Side-chain edits in a nanobody against bacterial ribosomal protein bL17

This site on bacterial large ribosomal subunit protein bL17 asks a binder to satisfy two kinds of chemistry at once. A run of asparagines offers amides that need hydrogen-bond partners when shielded from water, while nearby leucine, phenylalanine and proline side chains offer nonpolar surface bordered by charges. All structures and binding outcomes described here are computed rather than measured.

Target sequence: MRHKKLKGKLGRNSSHRSSLLANLSISLITHKKIETTHTKAKEVRKYVEKLVTIAKNNNLQAQREVQKVIRNKKASKVLFEEISPKYLERNGGYTRIVKTGFRKGDAASLAIIEFVE

Starting nanobody sequence: EVQLLESGGGEVQPGGSLRLSCAASGFTLGLYTMSWYRQAPGKQREWVSTILYFGAKKYAESVKGRFTISRDNAKNTLYLQMSSLRAEDTAVYYCAKLIDGNRRIRRPSAYDYWGQGTLVTVKP

Modelled complex:
């Protein structure tokens, strides 16, 4: 049989990648600005902007939905109390990504992701 | 039965202070976003201030720095502390409960319950 696509290989790595993505998302929410690779910044943006949109509902159901994704009480508190209130009348575009250079070892593209004013 | 009852209005001199209260019954006030609105004679109902479910506070530019919204969850009561009052603050003041999950806090149509209001008069 011909070699199957790498679907199973990606599946094996998904729990490690999900953990890393969750930690980066918590760090962005907590600190409002992080530096990471450009690829990871794009992935973190997708998750975090979805969470901001949910949090804008500002009710008990939104709190429960966010807690299913972010299991960090401090980050959840910051999301609801400091971040989402700024964007109540804005639809998306809560963050920006700025390329900042390359990492020396592997030359990975580096970027800052941060919440917009 | 959901009810909101404002009190604390009255006559005050310019530069004076008042504290408005809004007693809620039939629901737990601290589980919802709550706002103050006002209506001067011949004017449209105007947004004044909001306290969000999670406690963030927002103010109309005309009152920022002079008014403070707060709540006491044990008493199921919303407050508006007004200071440095001016003639243009003369209005009937209303408290309102936001429709759960609504994001349009500055639209009167986003509120499902209103109090009957309390009159604030700032004398010339």
């Amino acid at each position: 049989m011909r070699h199957k696509k790498l679907k199973g290989k990606l599946g094996r790595n998904s729990s490690h990648r999900s953990s890393l993505l969750a930690n980066l998302s918590i760090s962005l929410i907590t600190h409002k600005k992080i530096e990471t690779t450009h690829t990871k910044a794009k992935e973190v943006r997708k998750y975090v902007e979805k969470l901001v949109t949910i949090a804008k509902n500002n009710n008990l159901q939104a709190q429960r939905e966010v807690q299913k994704v972010i299991r960090n009480k401090k980050a959840s508190k910051v999301l609801f109390e400091e971040i989402s209130p700024k964007y109540l009348e804005r639809n998306g575009g809560y963050t920006r990504i700025v390329k900042t250079g390359f990492r020396k070892g592997d030359a990975a593209s580096l970027a800052i992701i941060e919440f917009v004013e | 039965e959901v009810q909101l009852l404002e009190s604390g209005g009255g006559e005050v001199q310019p530069g004076g202070s008042l504290r408005l209260s809004c007693a809620a019954s039939g629901f737990t006030l601290g589980l919802y976003t709550m706002s103050w609105y006002r209506q001067a004679p011949g004017k449209q109902r105007e947004w004044v201030s909001t306290i969000l479910y999670f406690g963030a506070k927002k103010y109309a530019e005309s009152v920022k720095g002079r008014f403070t919204i707060s709540r006491d969850n044990a008493k199921n009561t919303l407050y508006l502390q007004m200071s440095s009052l001016r003639a243009e603050d003369t209005a009937v003041y209303y408290c309102a409960k936001l429709i759960d999950g609504n994001r349009r806090i500055r639209r009167p149509s986003a509120y499902d319950y209103w109090g009957q209001g309390t009159l604030v008069t700032v004398k010339p």

Numbering is sequential along each chain and follows no antibody scheme. The binder initially meets the target through two loops, CDR2 (Leu52, Tyr53, Phe54, Ala56, Lys58) and CDR3 (Asp100, Arg103). Each variant is made from, and compared with, the best design so far, called the working design.

(1) For the binder carrying p.Tyr53Phe, predicted association is strongly disfavored relative to the working design. Tyr53 in CDR2 rests against target Asn58, Asn59 and Leu60, whereas the phenylalanine variant cannot be placed reliably. Only the hydroxyl is removed, which suggests a polar role for it, although the starting contacts do not reveal one.

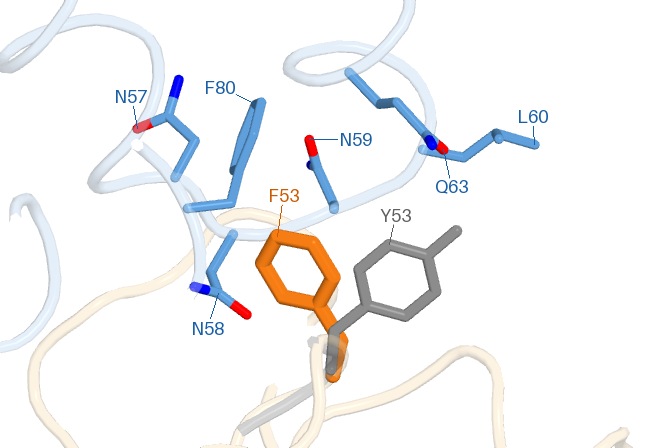
Binder edit p.Tyr53Phe is laid onto the earlier pose, with the old side chain gray, the new one orange and target residues, including Asn58, Asn59, Leu60 and Gln63, blue. In every panel, a dashed line is a polar contact in that particular model; the text follows the consensus of the predictions, so the two can differ.

(2) With p.Arg103Gly, the binder is predicted to hold the target much more loosely. Arg103 in CDR3 hydrogen-bonds to target Asn57 and the Thr53 backbone, and lies against target Lys56 despite their like charges. Glycine yields no dependable pose, perhaps because it removes all side-chain packing here and loosens the loop.

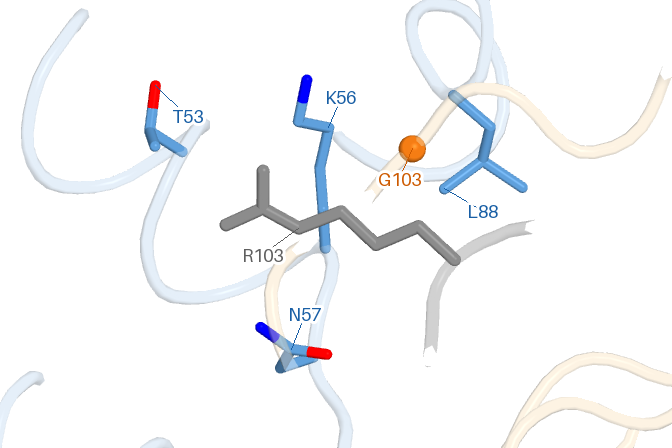
Binder edit p.Arg103Gly is shown with target Thr53, Lys56, Asn57 and Leu88.

(3) Predicted affinity for the p.Leu52Pro variant goes down. Leu52 in CDR2 spans target Asn58, Pro85 and Leu88, but proline only grazes Asn58 and the binder shifts. New contacts form with target Lys77 and the backbones of Ala55 and Asn58, while binder Ala56 and Lys58 lose their hold on the Pro85 region. Proline's short reach and constrained backbone may both contribute.

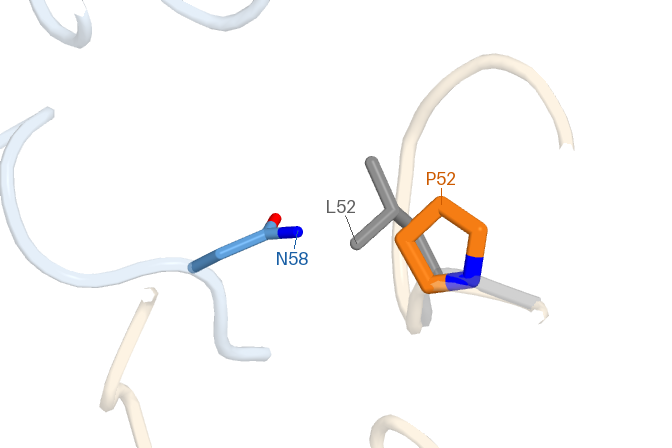
Binder edit p.Leu52Pro is shown beside target Asn58, with the old binder laid onto the new pose.

(4) With p.Tyr53Asn, modelled association seems to deteriorate sharply. Tyrosine's packing along target Asn58, Asn59 and Leu60 gives way to an uncertain placement. Asparagine can form hydrogen bonds, but is probably too small to cover this stretch.

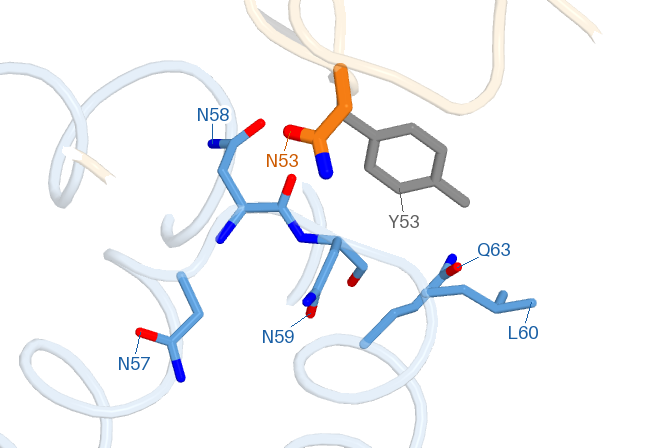
Binder edit p.Tyr53Asn is laid onto the earlier pose near target Asn58, Asn59 and Leu60.

(5) For the binder carrying p.Phe54Gly, computed association is heavily disfavored. Phe54 in CDR2 contacts target Gln63 and Phe80, and its backbone hydrogen-bonds to target Asn58. No credible complex emerges with glycine, which offers no side chain to Phe80 and may leave that backbone too mobile.

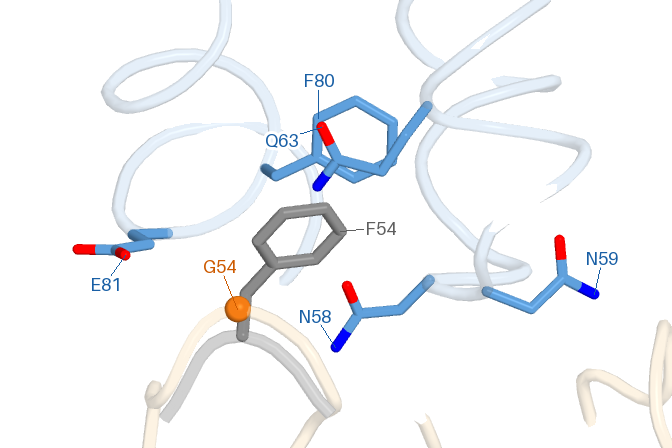
Binder edit p.Phe54Gly is shown with target Asn58, Gln63 and Phe80.

(6) The p.Gly101His variant is expected to bind far more loosely. Gly101 in CDR3 lightly brushes target Asn57 and Asn59, and histidine leaves the binding mode unresolved. Such slight contacts do not explain the loss, though the loop may need glycine's small size or backbone freedom.

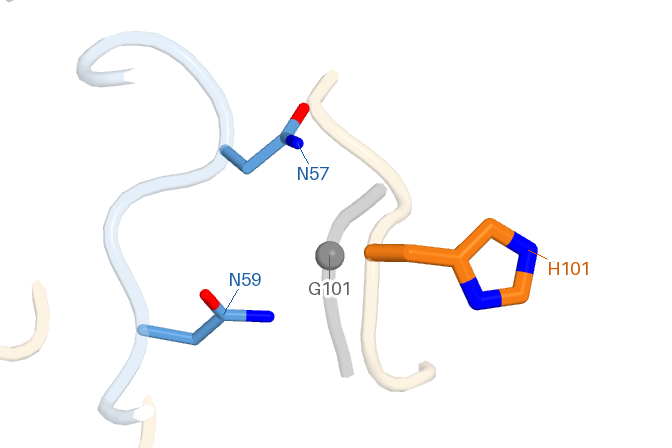
Binder edit p.Gly101His is laid onto the earlier pose near target Asn57 and Asn59.

(7) Predicted affinity for the p.Phe54Arg variant falls steeply. Phenylalanine lies against target Gln63 and Phe80, whereas arginine gives no reliable arrangement. A long, charged side chain plausibly suits the nonpolar surface of Phe80 poorly.

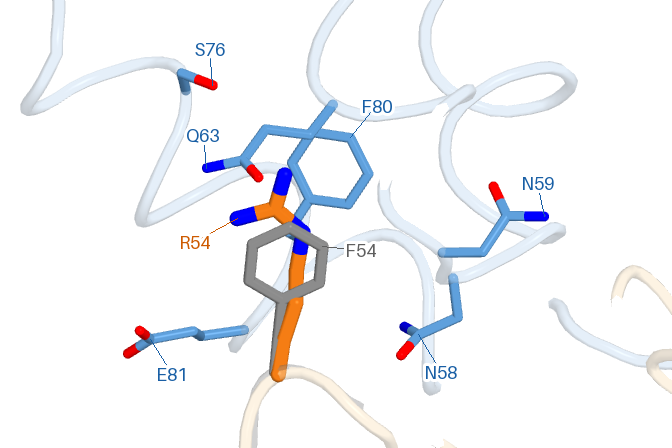
Binder edit p.Phe54Arg is laid onto the earlier pose near target Gln63, Phe80 and Glu81.

(8) With p.Asp100His, computed association seems to weaken greatly. Asp100 in CDR3 both touches and hydrogen-bonds to target Asn59, and the histidine variant has no trustworthy pose. A compact carboxylate is a good acceptor for an amide, and the bulkier ring may not reproduce its geometry. The starting sequence remains the working design.

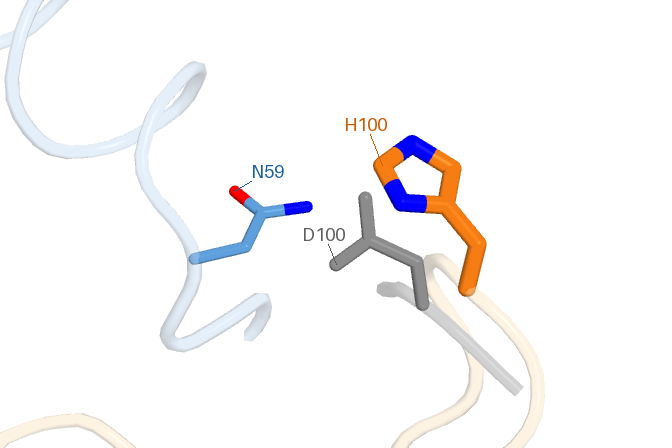
Binder edit p.Asp100His is laid onto the earlier pose beside target Asn59.

(9) For the binder carrying p.Lys58Leu, predicted association is favored over the working design. Binder Lys58 hydrogen-bonds to the backbone of target Pro85 and leans on Leu88. Leucine only skims both, and binder Leu52 loses its packing against Leu88. The contacts therefore do not explain the gain, although a nonpolar side chain may be cheaper to shield from water here. The edit is carried forward.

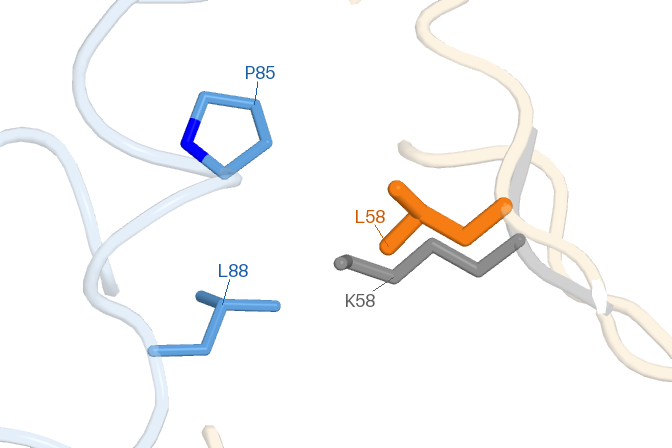
Binder edit p.Lys58Leu is shown with target Pro85 and Leu88.

(10) With p.Phe54Leu + p.Arg103Ile, the binder is predicted to hold the target more tightly. Leu54 keeps the contacts with target Gln63 and Phe80 and makes a backbone hydrogen bond to Asn58 that the working design lacks. Ile103 gives up arginine's hydrogen bonds but packs against target Lys56 and Asn57, presumably relieving repulsion from the lysine. Neither edit can be credited alone, and both are carried forward.

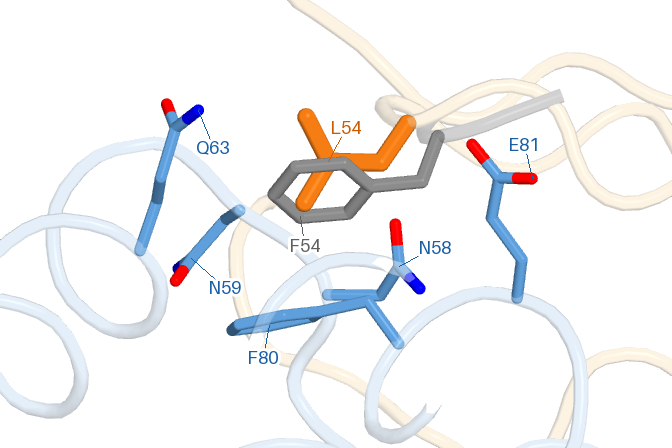
Binder edit p.Phe54Leu is shown with target Asn58, Gln63 and Phe80.

(11) Predicted affinity for the p.Tyr53Ile variant drops sharply. In the working design, Tyr53 now supplements its packing with a hydrogen bond to target Gln63 and another, through its backbone, to target Asn58. Isoleucine produces no convincing complex, consistent with a need for both the ring and its hydroxyl.

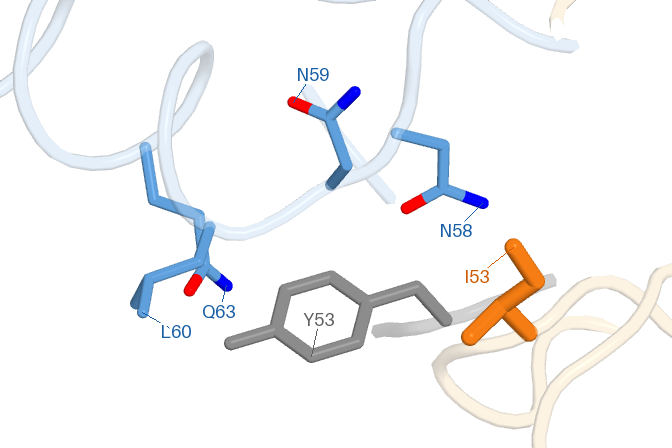
Binder edit p.Tyr53Ile is shown with target Asn58, Asn59, Leu60 and Gln63.

(12) With p.Leu54Ala, modelled association seems to improve. Alanine loses leucine's contact with target Gln63 but still touches Phe80 and keeps the backbone hydrogen bond to Asn58. A methyl group appears sufficient, and may leave room for neighboring binder Tyr53 while restraining the backbone more than glycine does. The edit joins the working design.

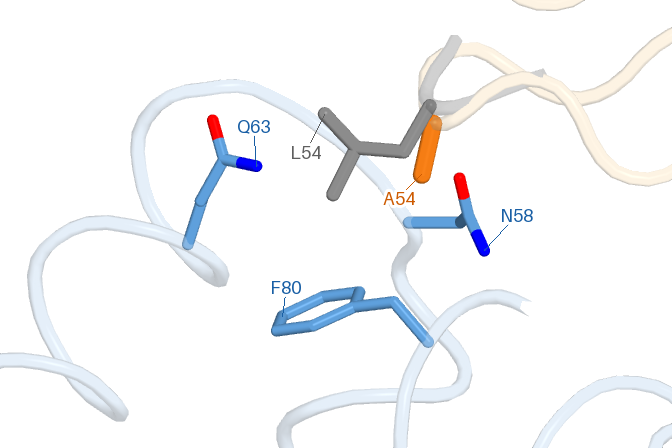
Binder edit p.Leu54Ala is shown with target Asn58, Gln63 and Phe80.

(13) For the binder carrying p.Ala56His + p.Gly101Leu, predicted association is strongly disfavored. Ala56 in CDR2 sits against target Glu81 and Pro85, while Gly101 just reaches target Asn57 and Asn59. With both enlarged, the binder cannot be positioned with confidence. Crowding is plausible at either position, but the two effects cannot be separated.

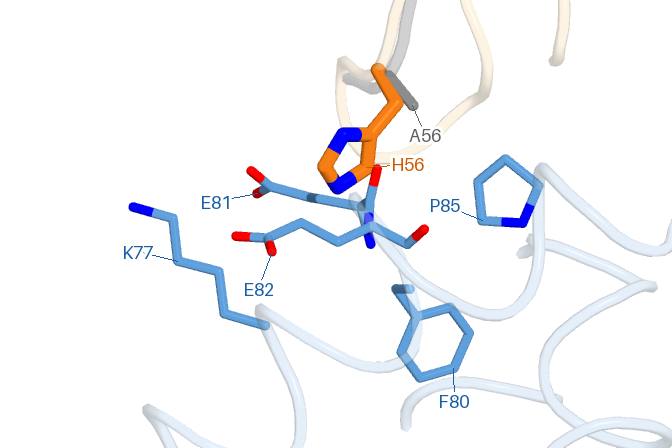
Binder edit p.Ala56His is laid onto the earlier pose near target Phe80, Glu81 and Pro85.

(14) The p.Tyr53Gln variant is expected to bind much more loosely. Tyr53 covers target Asn58, Asn59, Leu60 and Gln63 and hydrogen-bonds to the first and last, whereas glutamine gives no settled pose. A polar tip on a flexible chain apparently cannot replace one held on a flat ring.

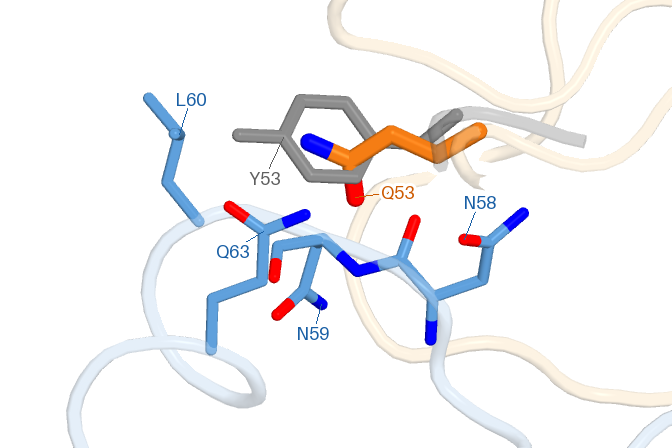
Binder edit p.Tyr53Gln is shown with target Asn58, Asn59, Leu60 and Gln63.

(15) Predicted affinity for the p.Tyr53Ile + p.Ala54Phe variant goes far down. Ile53 touches only target Asn59, while Phe54 spreads over target Asn58, Asn59, Leu60, Gln63 and Phe80. Both positions lose their hydrogen bonds, and binder Ala56 parts from target Glu81. Phenylalanine thus covers tyrosine's former partners without making up the loss. Variant 11 suggests that removing tyrosine could suffice for the decline, though the second edit may add to it.

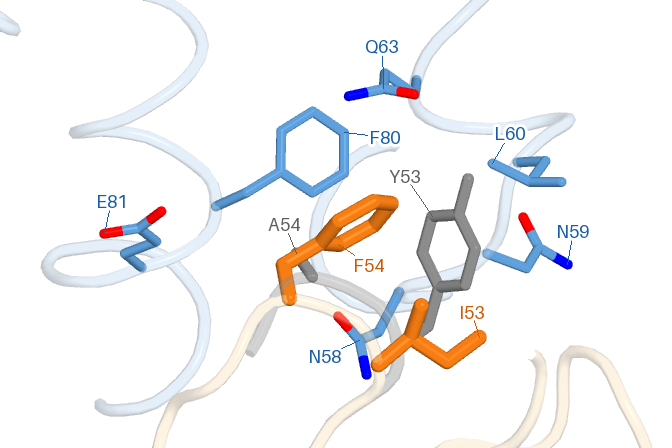
Binder edits p.Tyr53Ile + p.Ala54Phe are shown with target Asn58, Asn59, Leu60, Gln63 and Phe80.

The best design overall is variant 12, which differs from the start by p.Phe54Ala + p.Lys58Leu + p.Arg103Ile. Its predicted binding is far better than that of the starting nanobody, and its interface is modelled with confidence.

Final sequence: EVQLLESGGGEVQPGGSLRLSCAASGFTLGLYTMSWYRQAPGKQREWVSTILYAGAKLYAESVKGRFTISRDNAKNTLYLQMSSLRAEDTAVYYCAKLIDGNIRIRRPSAYDYWGQGTLVTVKP

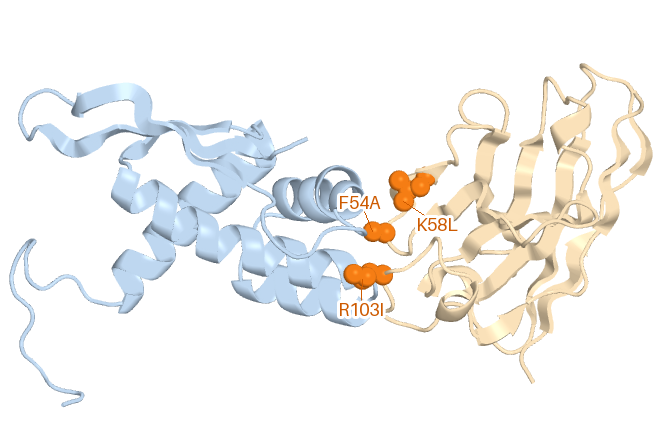
The final complex is shown with the target pale blue, the binder pale orange and the side chains that differ from the start as orange spheres.

Against this target, the predictions favor an interface centered on binder Tyr53, which covers target Asn58 to Leu60 and hydrogen-bonds to Gln63. The backbone at binder positions 53 and 54 pairs with target Asn58, and binder Asp100 pairs with target Asn59. Around this polar center they favor nonpolar binder side chains: a small one at 54 against Phe80, and Leu52, Ala56 and Leu58 around Pro85. Binder Ile103, tested only in a paired edit, supplies uncharged packing against target Lys56, and the unedited Ile105 meets target Leu88. The predictions disfavor every tested replacement of Tyr53, proline at 52, glycine or arginine at 54, histidine at 100 or 101, glycine at 103, and added bulk at 56 and 101 together.